# Fitting an antibody to a DUF1579 protein

The surface we are looking at is a patch of strands, the loops beside them and the nearby N-terminus of a DUF1579 domain-containing protein from Nocardioides. Our binder, an antibody Fv, covers it with both chains. All structures and binding effects here come from modeling, and none has been checked by experiment.

The target: MVDLTALPPGLYRGTVSGEESGDCQCRIEVRRLTEHALSLDYEAVGLDGLQHVEHTIVTSSALHVTAGEFPDVVTFRMSATGQYVADGAPFPMEIHAGWDGGSLTWAWHWAVPGEDLREKSRATTRPVR

The starting design: VH: QVQLQESGPGLVKPSETLSLTCTVSGFSVGSSHSHWVRQAPGKGLEWLGVIFKDGSTRYNTPFTSRLTISVDTSKNQFSLKLSSVTAADTAVYYCARVDKYLLVHWGQGTLVTVSS VL: EIVLTQSPDFQSVTPKEKVTITCRASQSISTYLHWYQQKPDQSPKLLIKHASTLLSGIPSRFSGSGSGTDFTLTINSLEAEDAATYYCQQDKSETLTFGQGTKLEIK

Numbering runs sequentially along each chain. Binder residues carry VH or VL, and all others belong to the target. Each mutant is built on, and compared with, the best so far, our working design.

## Around the target's turn and its flanking strands

We begin with VL L96->G, and predicted affinity is far lower. The leucine only grazes target A80 and T81, in a turn between strands, yet with glycine the model cannot place the antibody reliably. Perhaps leucine's bulk supports the pocket around that turn.

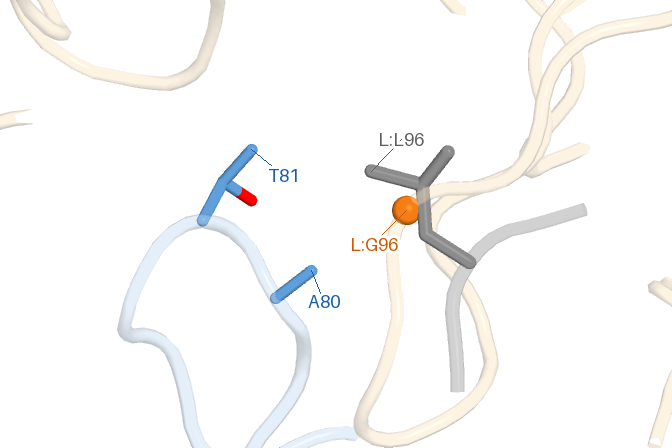
VL L96->G beside target A80 and T81, with the old side chain gray, the new one orange and target residues blue. Each close-up shows one of several predicted models, with close polar atoms joined by dashes; the text follows the consensus of the predictions, so the two can differ.

VH V98->I leaves predicted affinity about level, so valine stays. Both side chains rest against T81. New contacts appear elsewhere, including VH F52 against G82, but hydrogen bonds from VH H35 to A80 and VH Y101 to T81 disappear. The gains and losses may cancel.

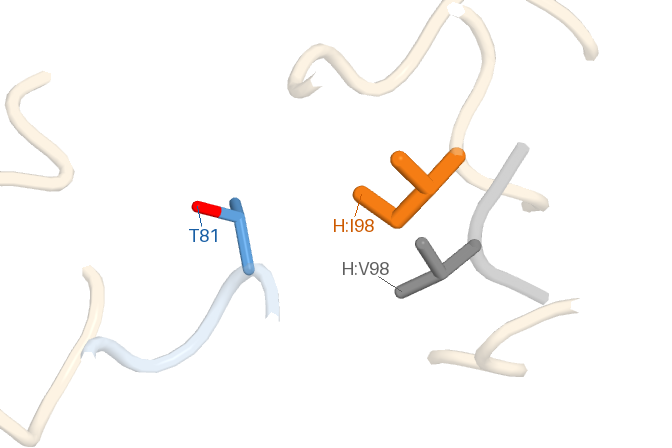
VH V98->I beside target T81.

With VL E94->L, the antibody is much less likely to bind, by the model. The glutamate lies against target R77, while the leucine mutant has no dependable binding geometry. A negative charge plausibly suits that arginine, although no salt bridge is modeled.

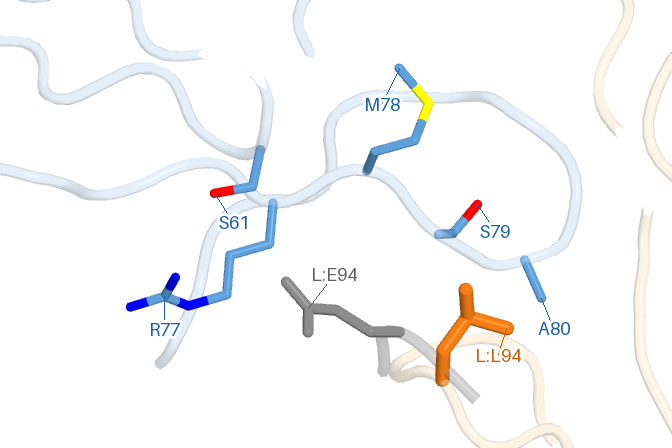
VL E94->L, overlaid on the earlier pose, near target R77, M78 and S79.

VL Y32->R is inferior by the score. Tyrosine covers target V85, P92 and E94, and hydrogen-bonds to that glutamate. Arginine makes a salt bridge there and reaches Q83, but leaves P92, and hydrogen bonds to D116 and A86 vanish elsewhere. The charge pair apparently cannot replace the ring's broad fit.

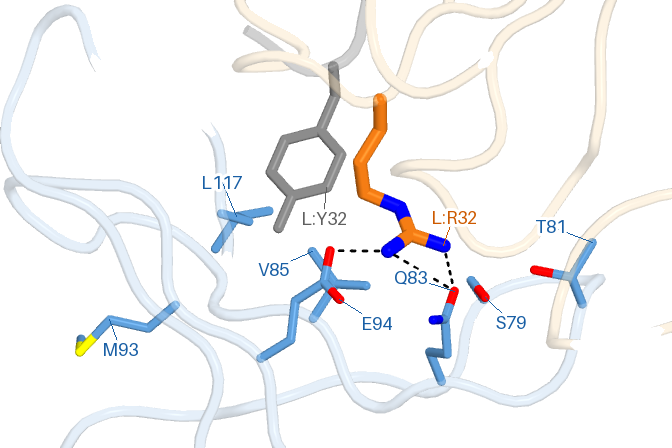
VL Y32->R among target Q83, V85 and E94.

VL L96->N is expected to hurt badly. Leucine's light contact with A80 and T81 gives way to a complex the model cannot settle. Asparagine is close to leucine in size, which suggests that nonpolar character matters as well as volume.

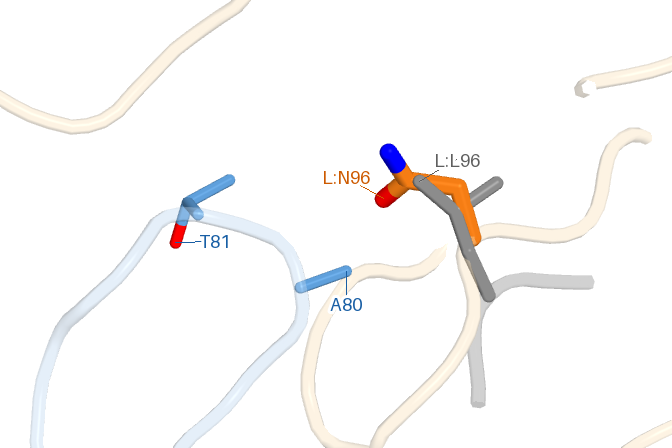
VL L96->N next to target A80 and T81.

VH Y101->T raises predicted affinity and enters the working design. Tyrosine spreads over T81, G82, Q83 and H96. Threonine leans only on Q83, while keeping the hydrogen bond from its backbone to T81. Meanwhile VH H33 reaches M1 and G82, and VH F52 meets M1, though VL S30 leaves P92. The smaller residue may let neighboring loops settle closer.

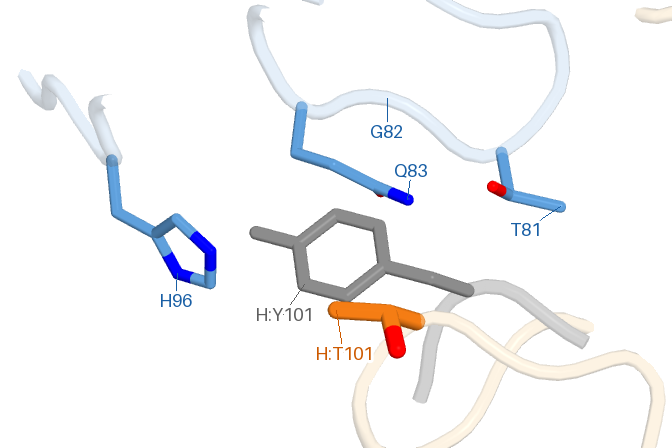
VH Y101->T with target T81, G82, Q83 and H96.

## The rim and the loops beside A80

VL K92->Y is superior by the score, and we carry it forward too. In the working design, lysine simply lies against V85. Tyrosine keeps that contact and hydrogen-bonds to the G88 backbone, so a rigid ring with a polar tip seems to suit this edge. Elsewhere, VH D54 gains a bond to the V2 backbone, while VH H33 loses its bond to M1 and VH F52 leaves M78.

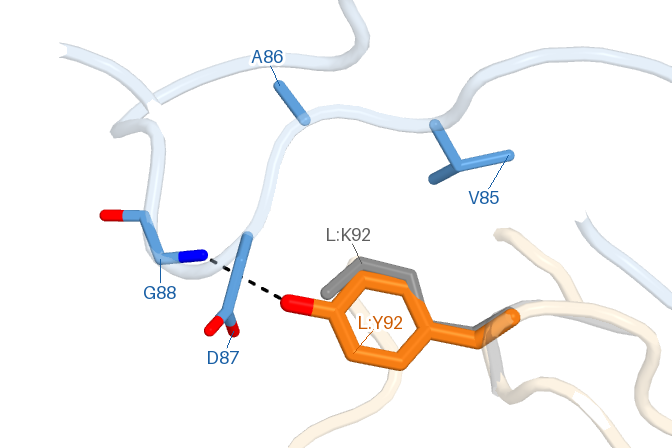
VL K92->Y along target V85, A86, D87 and G88.

By the score, VH G30->S makes no real difference, and we keep glycine. Neither residue holds a lasting contact with the target.

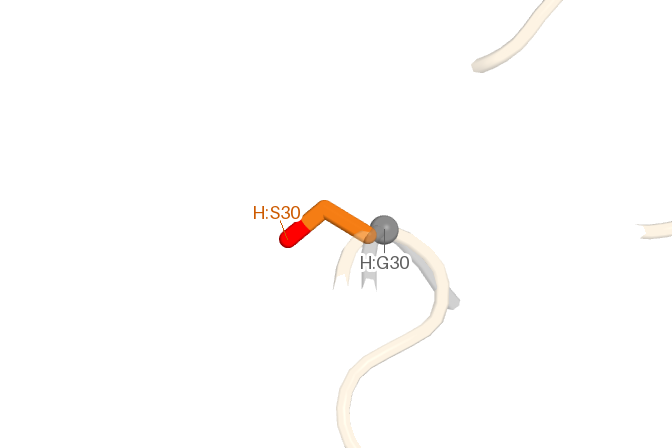
VH G30->S, with no target residue close enough to draw.

For VH V50->N, predicted affinity is lower. Valine just brushes A80, whereas asparagine hydrogen-bonds to its backbone, and VH F52 regains M78. These contacts do not explain the decline. One possibility is that burying an amide costs more than a single bond repays.

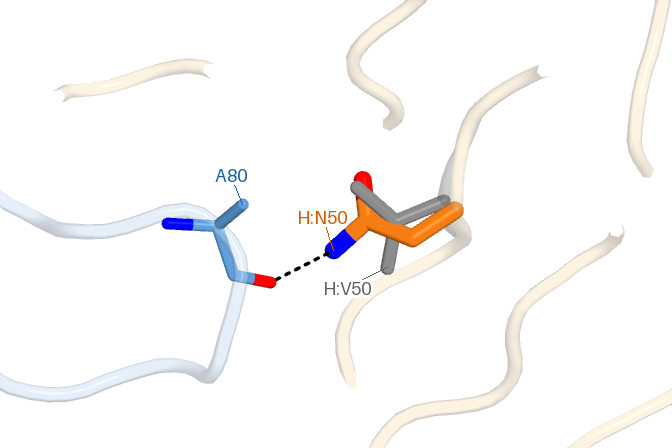
VH V50->N beside target A80.

The combination VH F52->L + VL Y32->A + VL S93->T is far inferior by the score. Beforehand, VH F52 covers A80 and G82, and VL S93 skims S79 and A80. VL Y32 spans target V85, P92, E94 and L117. Afterward, no trustworthy arrangement emerges. Losing two aromatic rings is a likely cause, but we cannot assign it to any single mutation.

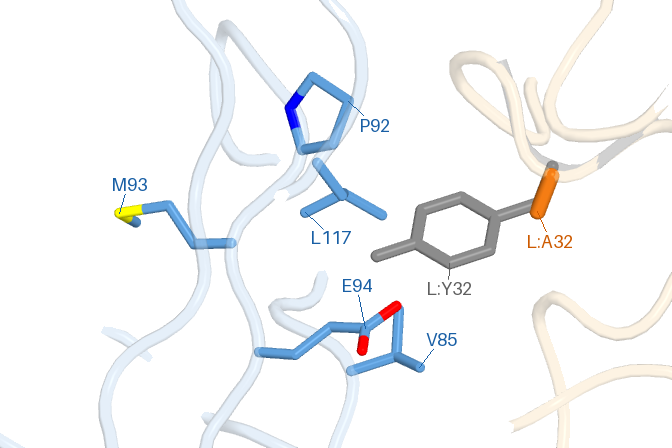
VL Y32->A from the combined mutant, overlaid on the earlier pose, near target V85, P92, E94 and L117.

VL L96->T makes binding less likely, by the model. Threonine actually sits against A80, which leucine only grazes, so direct contact does not account for this. The setback is milder than with glycine or asparagine, consistent with threonine's methyl group supplying part of the nonpolar support.

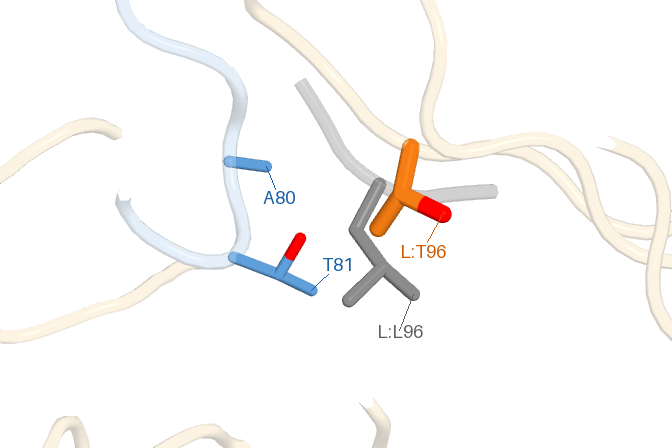
VL L96->T beside target A80 and T81.

VL S93->G is expected to be roughly neutral, so serine remains. Either residue just skims S79 and A80, suggesting that this side chain contributes little.

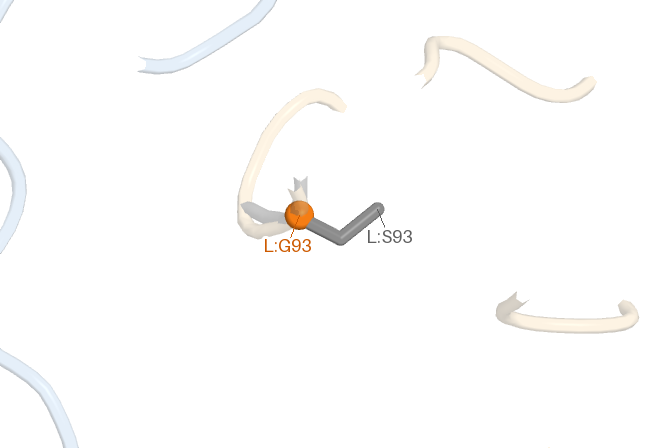
VL S93->G, shown without target residues.

## From the N-terminus back to the turn

Predicted affinity hardly moves with VH S56->N, and we leave it behind. Serine has no stable partner on the target, and asparagine makes only a glancing contact with D3.

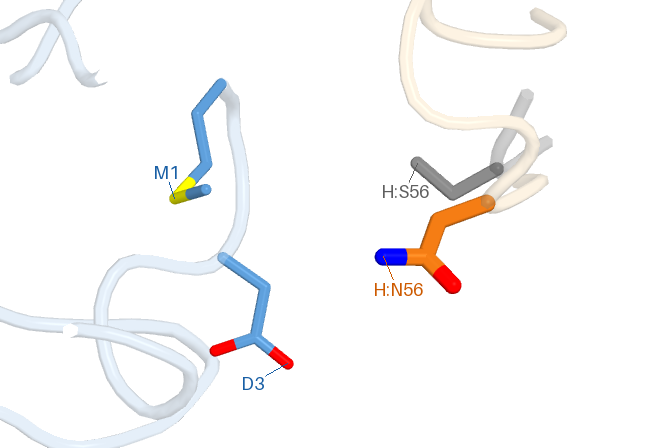
VH S56->N near target M1 and D3.

VH K53->S + VH V104->G + VL D91->N is expected to help, and all three join the working design. VH S53 brushes M1, where the lysine by now has no persistent contact. VH position 104 holds no target contact before or after. VL N91 keeps aspartate's hydrogen bond to T81 and adds one from its own backbone to S79, as VH R58 loses its bond to S79. A neutral amide may sit more comfortably against the turn, but no mutant isolates that change, so the credit belongs to the set.

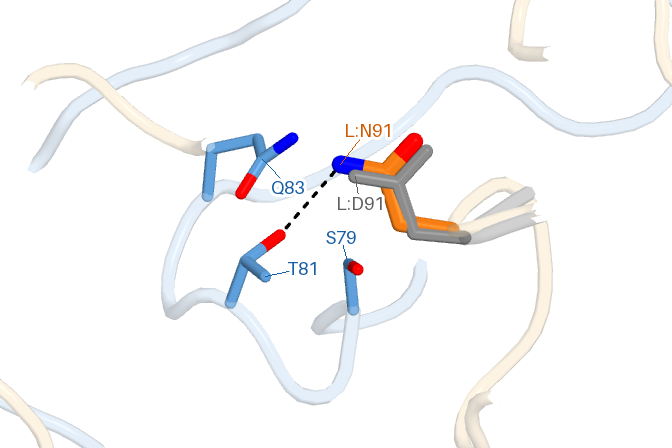
VL D91->N from the combined mutant, with target S79, T81 and Q83.

## The whole interface

The best design overall carries VH K53->S + VH Y101->T + VH V104->G + VL D91->N + VL K92->Y. Its predicted affinity is far higher than at the start, and the model is confident of its interface.

Its sequence: VH: QVQLQESGPGLVKPSETLSLTCTVSGFSVGSSHSHWVRQAPGKGLEWLGVIFSDGSTRYNTPFTSRLTISVDTSKNQFSLKLSSVTAADTAVYYCARVDKTLLGHWGQGTLVTVSS VL: EIVLTQSPDFQSVTPKEKVTITCRASQSISTYLHWYQQKPDQSPKLLIKHASTLLSGIPSRFSGSGSGTDFTLTINSLEAEDAATYYCQQNYSETLTFGQGTKLEIK

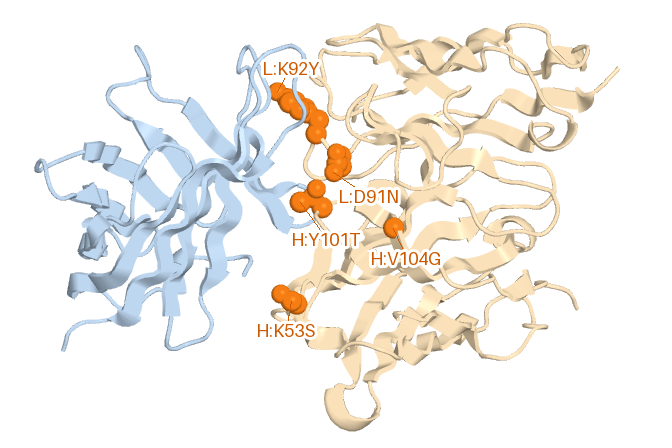
The final complex, with the target pale blue, the binder pale orange and side chains that differ from the start as orange spheres.

So what does this target want? The predictions favor a largely nonpolar pocket for A80, built from VH H35, VH W47, VH F52 and VL L96, with valine at VH 50. Beside it, T81 takes an aliphatic contact from VH V98 and hydrogen bonds from VL N91 and the backbone of VH T101, where compact threonine is preferred to tyrosine.

Around V85, they favor aromatic rings that can also hydrogen-bond: VL Y32 toward target E94, and VL Y92 toward G88. At the edges of the modeled interface, VH D54 holds V2, while VL K49 and VL H50 offer D116 a salt bridge and a hydrogen bond.

They argue against shrinking VL L96, putting polar residues there or at VH 50, giving up the VL Y32 ring, or trading the glutamate at VL 94 for leucine. An extra hydrogen bond or salt bridge seems to pay only when the side chain also suits its surroundings.